# Mutational analysis of a minibinder against protein sidekick-1

The target was protein sidekick-1.

Target sequence: MLSPAELPSLTAQPKRKILADLDRNVDIPCLATGLHPALTSPPLDQTVTDGTAAVFLCQTDGAPKPAITWRKGGRVLASGAVQVPRFTLLQSGGLQIQPVSFQDSGEYTCVASNAEGTVNATSTLTVWTRTVISVPPSDQRVIKGTTATLDCNATHDPRVNISFRWDRGGVLVRPTNGGRVSMRRGSLTIGQTWSGDIGDYTCTVTSQSGNDSGSARLEVM

Starting binder sequence: DPEEERFEKVKEFGEKIIRRLLGSGEFGAADVTEIQVQQIIDIVKQLLEKATTERQREFVEKRAKEIAEEFKESGNEEAERIFREFYEKEFGN

Predicted complex (target, then binder):
Amino acid sequence: MLSPAELPSLTAQPKRKILADLDRNVDIPCLATGLHPALTSPPLDQTVTDGTAAVFLCQTDGAPKPAITWRKGGRVLASGAVQVPRFTLLQSGGLQIQPVSFQDSGEYTCVASNAEGTVNATSTLTVWTRTVISVPPSDQRVIKGTTATLDCNATHDPRVNISFRWDRGGVLVRPTNGGRVSMRRGSLTIGQTWSGDIGDYTCTVTSQSGNDSGSARLEVM
Amino acid sequence: DPEEERFEKVKEFGEKIIRRLLGSGEFGAADVTEIQVQQIIDIVKQLLEKATTERQREFVEKRAKEIAEEFKESGNEEAERIFREFYEKEFGN
């Protein structure tokens, strides 16, 4: 019995000439062997926002070409014969999840198998909830010389940092050195209001898991 | 009434978000996670902060009770436990 060549080059060269050296009555051992699956592009950990898509890689080598199965826990999500809604086995061997939901967070395993064996790899999907304004600013009318406060707040994934900015008529509102105009998180405070403060104010929240905005009118009387 | 308008606007925005969170995943409220429950709690707190009349506060309490019942009816025991604990702390004695 000839070992399936231990050498990567076994299939390339010397075996083609074995027949030339053989006794006519001797059985020739088969030197053709398969190749154990190997991952050439494994899945990587990913972080995505709820409602978007995720794609895990799972590119393999092997002979015969390995069959790919994607699992989460004990559940098969995608294979050549089986697909679950939102989960697609790509022709590359990868897994597409579209749309992702927050509940899709967790570990995903690509299993590649052929007659020679099995290889697998596991990677983690982290799904962030989307950042949205939950307390929009409201229109306000204030007496000249008094203080106006425009509120703005958002709900967001606790793992995601957010920042706020204010614009008036499309122009960035900046805190003043004297403190007349100040900002703290989503709150804009304008002291000693005057006619130059009149306008449409837009609060914008930005984050790695999405952006949102809300607008309100300030009138000064 | 400016305070009434502010409350109504926060209510409108909050309800839209709550509906999205409760309708997330394949089975609605049954699929809501601990993080999403906390987001719903935060929205209820934000709305309560903007309530200036007893009628508005009663609305928020009624809405919170409805949310608790939706978790209960869905069979999402963890979400129901977390939200009920919040509800009792905020609206109980």

All structures and binding outcomes reported here came from computation, and none was measured.

## The binder loop and the start of helix 1

The first step was T33S, and the predicted binding affinity of this variant improved. In a binder loop, T33 had packed against target F102. S33 kept that contact, while binder F13 gained one with target I133. Serine retains threonine's hydroxyl but lacks its methyl branch, so the loop may have settled more easily against the aromatic ring. T33S was carried forward as the running best.

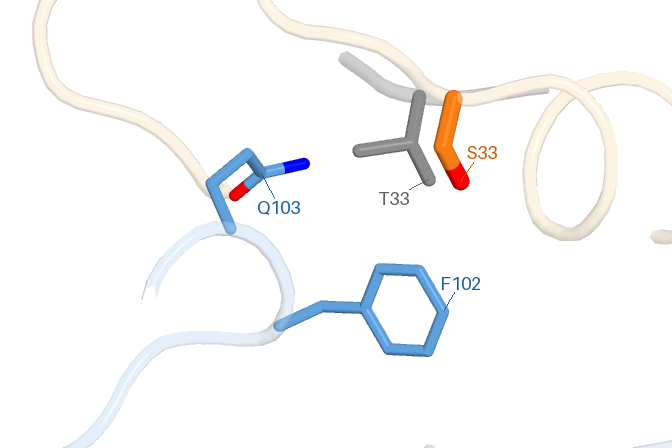
Close-up of T33S near target F102 and Q103, with the old side chain in gray, the new one in orange and target residues in blue. Dashes in these pictures mark polar contacts in a single prediction; the text counts only contacts that most of the models share.

When R6Y was introduced, binding to the target was predicted to weaken sharply. In the running best, R6 of binder helix 1 only grazed target S138 and Q140. The variant could not be placed reliably on the target, and the loss of such light contacts did not explain so large a decline. The mutation was not kept.

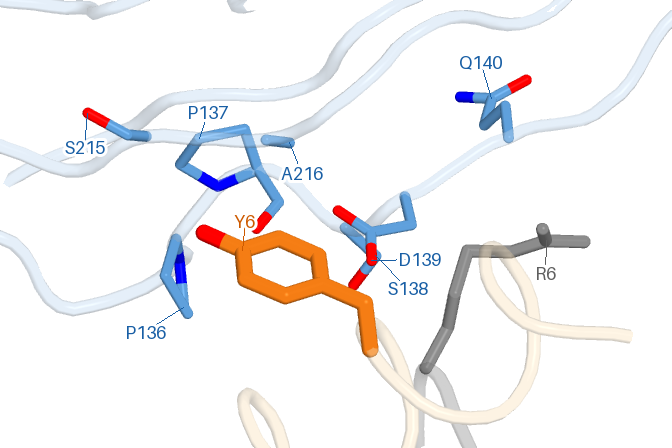
R6Y overlaid on the earlier design's pose, near target P136, P137, S138 and Q140.

## Helix 2 and the adjoining loop

Carrying D42L, the modelled complex appeared about as stable as the running best. D42, in binder helix 2, had made no consistent contact with the target, whereas L42 packed against target T155. Meanwhile, binder Q39 lost its hydrogen bond to T155 and formed one with the backbone of target H156. The changes may have offset each other, and D42 was retained.

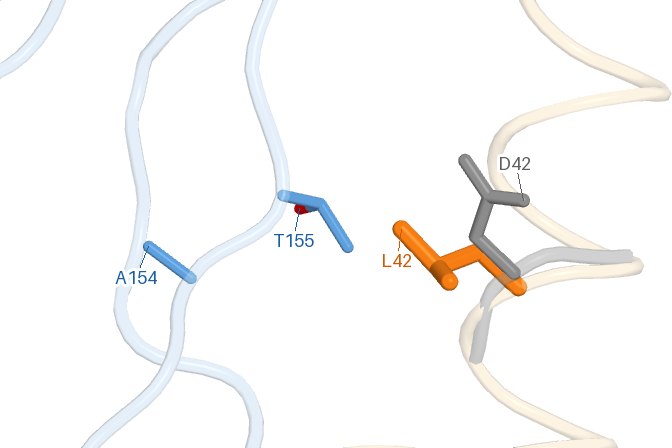
D42L beside target A154 and T155.

Given S33V, the variant was expected to fall short of the running best in binding the target. S33 had rested against target F102, but with valine the model gave no dependable arrangement of the complex. Valine restores a branch like threonine's and also removes the hydroxyl. Together, the two comparisons suggested that this loop position suited a small, unbranched polar residue, despite its hydrophobic neighbor. S33 stayed.

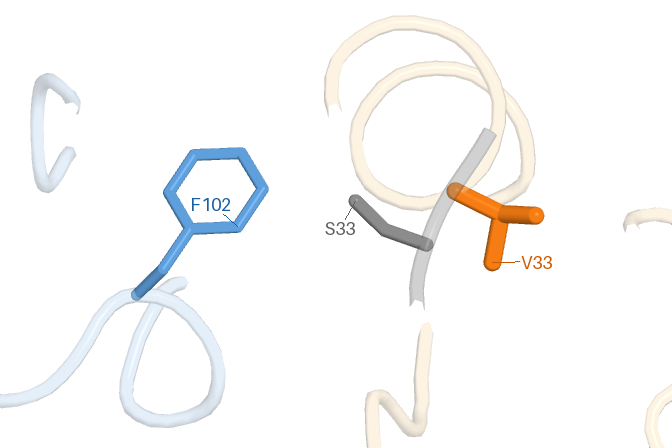
S33V beside target F102.

Predicted engagement of the target by the Q36D variant waned markedly. Q36, in binder helix 2, had both packed against target F102 and hydrogen-bonded to target Q103. The variant's binding mode was uncertain. Aspartate is shorter, negatively charged and unable to donate a side-chain hydrogen bond, so it probably could not fill both roles. It was discarded.

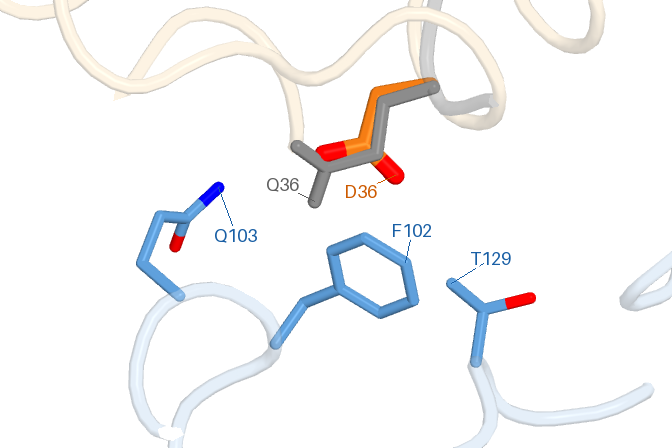
Q36D overlaid on the earlier design's pose, near target F102, Q103 and T129.

For the I35Y variant, the computed affinity declined steeply. I35, also in helix 2, had made hydrophobic contact with target F102 and P158. No reliable complex emerged with tyrosine, whose long, rigid ring and polar tip may have fitted poorly against these two nonpolar residues. Isoleucine was retained.

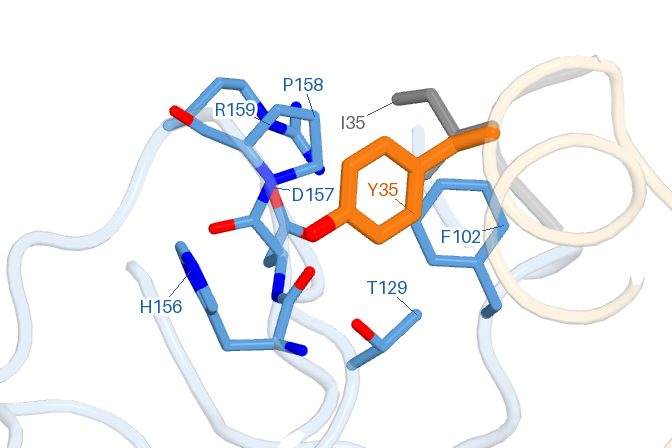
I35Y overlaid on the earlier design's pose, near target F102, P158 and R159.

## The binder face along target I133 to P136 and Q103

With F13L in the binder, binding was predicted to become much weaker. F13, in helix 1, had packed against target I133 and P136, and the leucine variant had no well-defined position on the target. Leucine preserves hydrophobicity but replaces a flat ring with a forked side chain, a shape that may have suited this surface poorly. The running best was unchanged.

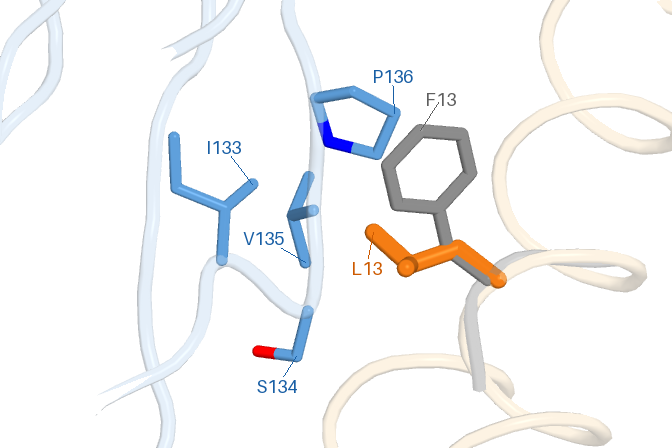
F13L overlaid on the earlier design's pose, near target I133 to P136.

The modelled complex carrying G25Y appeared far less stable than the running best. Binder G25 lay in the loop after helix 1 and made only marginal contact with target Q103. The variant could not be docked with confidence. Glycine permits backbone angles that other residues resist, so tyrosine may have distorted the loop or crowded the target. It was not adopted.

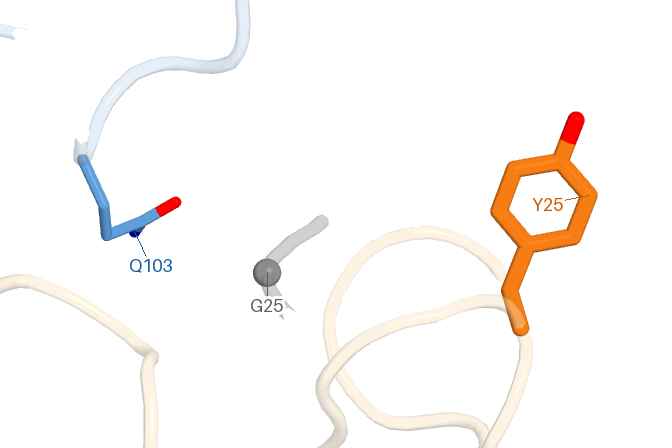
G25Y overlaid on the earlier design's pose, near target Q103.

The Q46K variant was expected to fall well short of the running best in binding. Q46, in binder helix 2, had hydrogen-bonded to S134 and packed against V135 on a target strand. With lysine, the placement of the binder became uncertain. Lysine cannot accept a hydrogen bond as an amide can, and its charge may have been unfavorable beside the valine. Q46 remained.

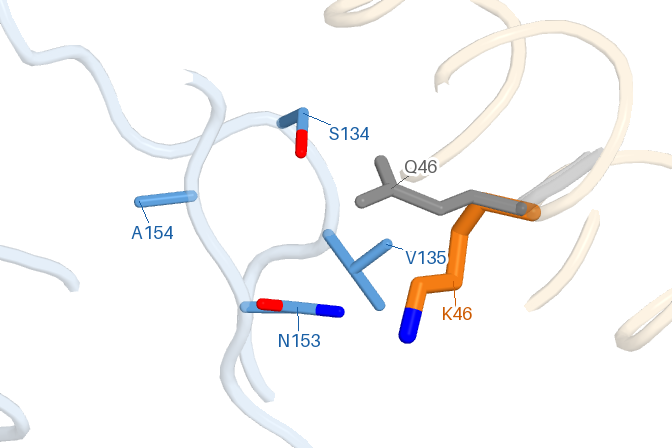
Q46K overlaid on the earlier design's pose, near target S134, V135 and N153.

With S24Q, predicted engagement of the target waned substantially. S24, at the end of binder helix 1, had only brushed target Q103, and the variant yielded no trustworthy structure of the complex. The longer side chain may have lacked room, although the contacts did not establish a cause. Serine was kept.

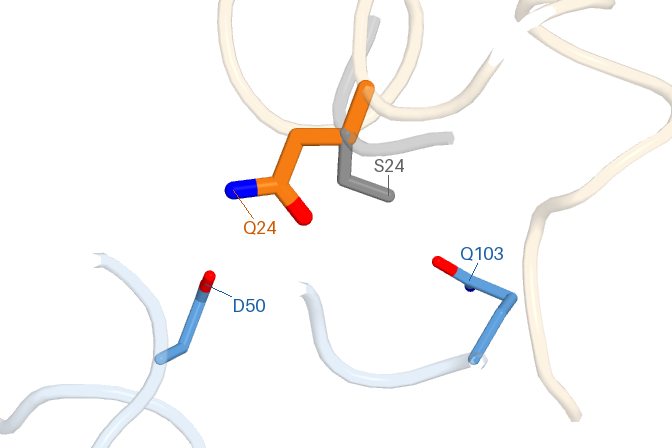
S24Q overlaid on the earlier design's pose, near target D50 and Q103.

## Binder position 36 and target F102 and Q103

For the Q36T variant, the predicted affinity dropped sharply. Binder Q36 had lain against target F102 while bonding to target Q103, and no dependable binding mode was found with threonine. Threonine is neutral and can form hydrogen bonds, but it is short and less favorable in helices. As with aspartate, insufficient reach was a plausible cause, and the mutation was dropped.

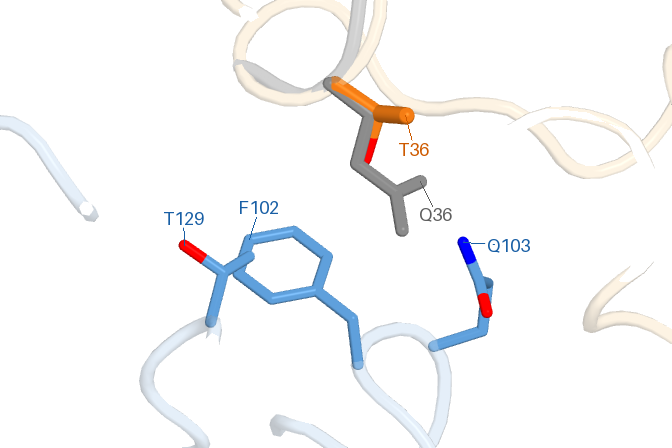
Q36T overlaid on the earlier design's pose, near target F102, Q103 and T129.

When Q36K was introduced, binding was predicted to weaken greatly, and the complex was again poorly defined. Lysine is long enough to reach target F102 and Q103, but it ends in a charged amine. The three substitutions together suggested that the site needed both glutamine's length and its neutral amide, so Q36 was retained.

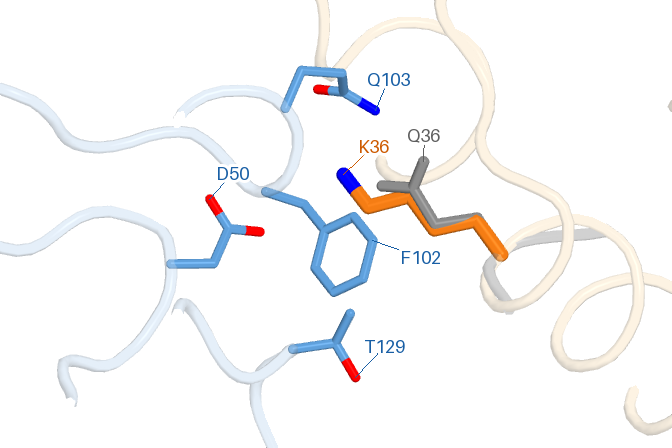
Q36K overlaid on the earlier design's pose, near target D50, F102, Q103 and T129.

## The helices facing target R130, V135 and P158

Carrying R20W, the computed complex appeared much less stable than the running best. R20, in binder helix 1, had sat close to target R130, which is also positively charged. Tryptophan removed that apparent repulsion, yet the variant could not be positioned reliably. A bulky ring may have been harder to accommodate than a flexible, water-compatible side chain. R20 stayed.

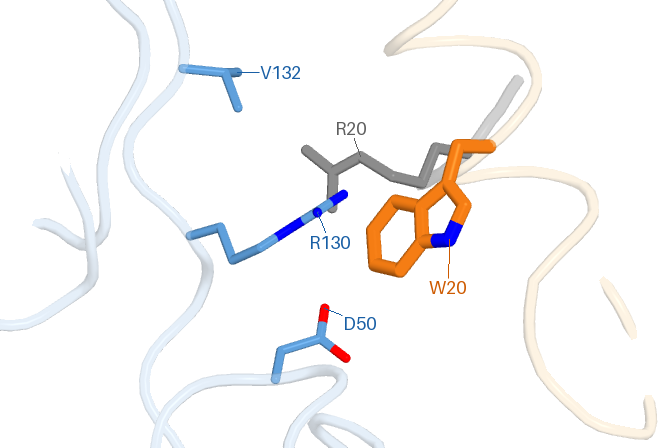
R20W overlaid on the earlier design's pose, near target D50, R130 and V132.

Given V10Y, the variant was expected to bind far less well than the running best. V10, in binder helix 1, had packed against target V135, and the model was unsure where the tyrosine variant would sit. A large ring in this compact hydrophobic contact could have pushed the helix away from the target strand. The mutation was not carried forward.

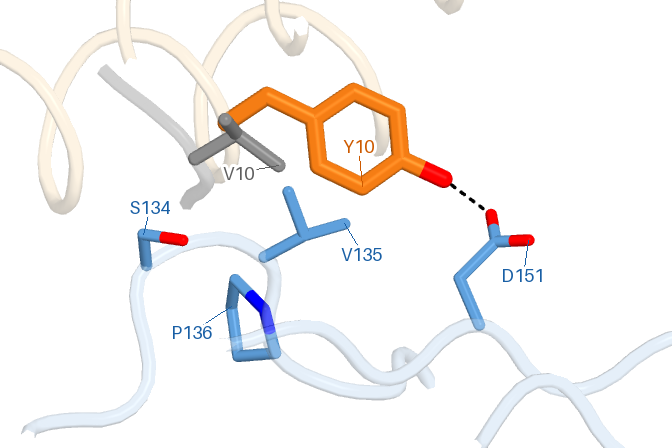
V10Y beside target S134, V135, P136 and D151.

Modelled engagement of the target by the I35W variant fell off steeply. The packing of binder I35 against target F102 and P158 gave way to an uncertain complex. Tryptophan and tyrosine thus fared alike, which pointed to aromatic bulk as the likely difficulty, rather than tyrosine's hydroxyl alone. I35 was kept.

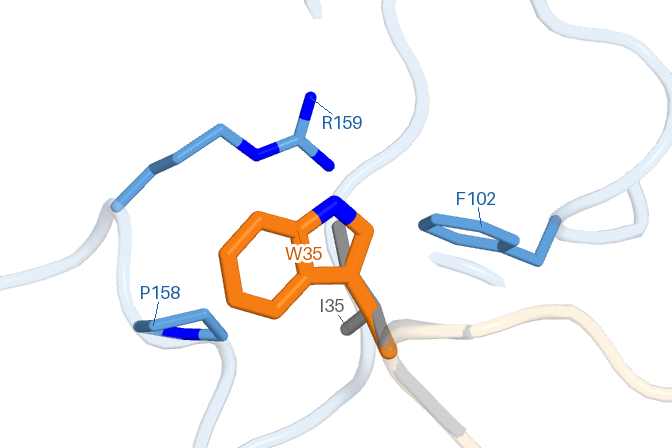
I35W overlaid on the earlier design's pose, near target F102, P158 and R159.

## Helix 1 and the target segment around P136

For the F13A variant, the predicted binding affinity improved. Binder F13 had contacted target I133 and P136, whereas A13 packed against S134 and P136. Binder K9 gained a hydrogen bond to the backbone of target S215, while binder Q39 lost its bond to target T155.

Alanine favors helices and may have let helix 1 seat more comfortably. Because leucine had fared much worse than phenylalanine, size alone could not explain the results. Possibly a flat ring was tolerated and a methyl group fitted well, while a forked side chain interfered. F13A joined T33S in the running best.

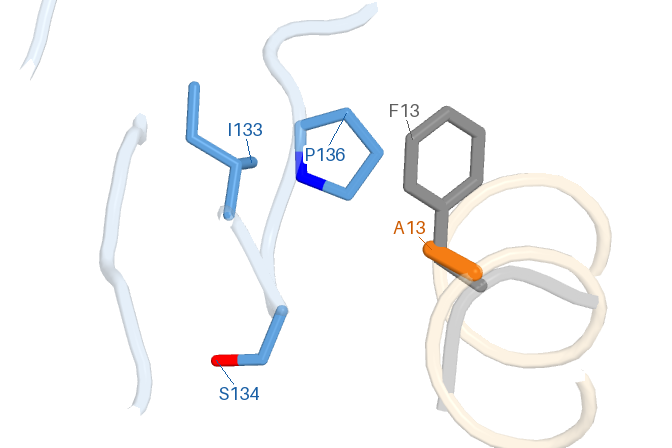
F13A beside target I133, S134 and P136.

When R6Y was introduced into this background, binding was predicted to improve greatly. Here, binder R6 had packed against target S138 and Q140 and hydrogen-bonded to Q140. Y6 kept the S138 contact and instead hydrogen-bonded to the backbone of target P136. Binder K9 lost its contact with S138 and its bond to S215.

A rigid ring may have presented its hydroxyl to the target backbone at little cost in flexibility. The same mutation had been strongly unfavorable in a design that differed only by having F13, so its effect depended on position 13. Alanine there may have allowed a helix placement that suited tyrosine. R6Y was kept.

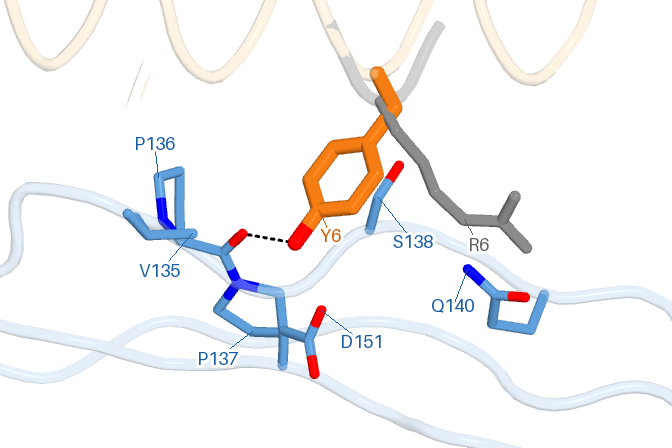
R6Y beside target V135, P136, P137, S138 and Q140.

## The resulting design

The best design overall combined R6Y, F13A and T33S. It was predicted to bind far better than the starting design, with a confidently modelled interface.

Final binder sequence: DPEEEYFEKVKEAGEKIIRRLLGSGEFGAADVSEIQVQQIIDIVKQLLEKATTERQREFVEKRAKEIAEEFKESGNEEAERIFREFYEKEFGN

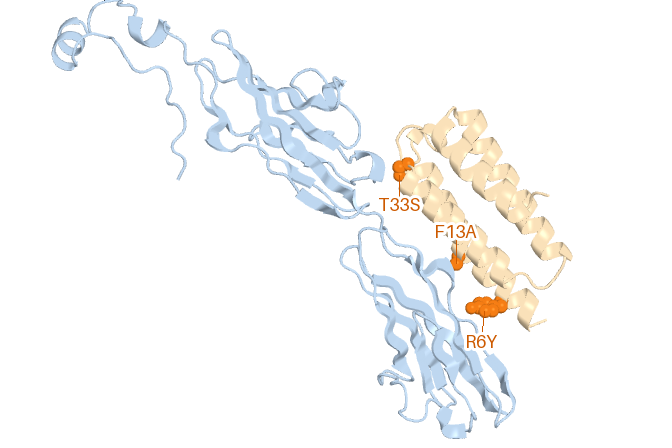
The whole final complex, with the target in pale blue, the binder in pale orange and side chains that differ from the start as orange spheres.

## What the predictions favored

Along target V132 to S138, the predictions favored compact nonpolar residues at binder positions 10 and 13, namely valine against V135 and alanine against P136. Tyrosine at binder position 6 reached the target backbone and was favored with A13, but not with F13. Binder Q46 supplied a neutral amide for target S134.

Around target F102, Q103 and P158, the predictions favored a small polar residue at binder position 33, an aliphatic isoleucine at 35 and glutamine at 36. Binder S24, which hydrogen-bonded to Q103 in the final model, and G25 were better left small.

Other contacts in the final model were not probed by mutation. Binder K9 bonded to the backbone of target P137, I17 packed against V132, S134 and T155, D31 bonded to Q103, and Q39 bonded to T129 and T155. Binder E26 and K50 formed salt bridges with target R75 and D151, respectively.

The predictions argued against large aromatics at binder positions 10, 20, 25 and 35, leucine at 13, valine at 33, and shorter or charged replacements for Q36. Lysine at 46 was also disfavored, and added hydrophobic contact at 42 brought no clear predicted benefit.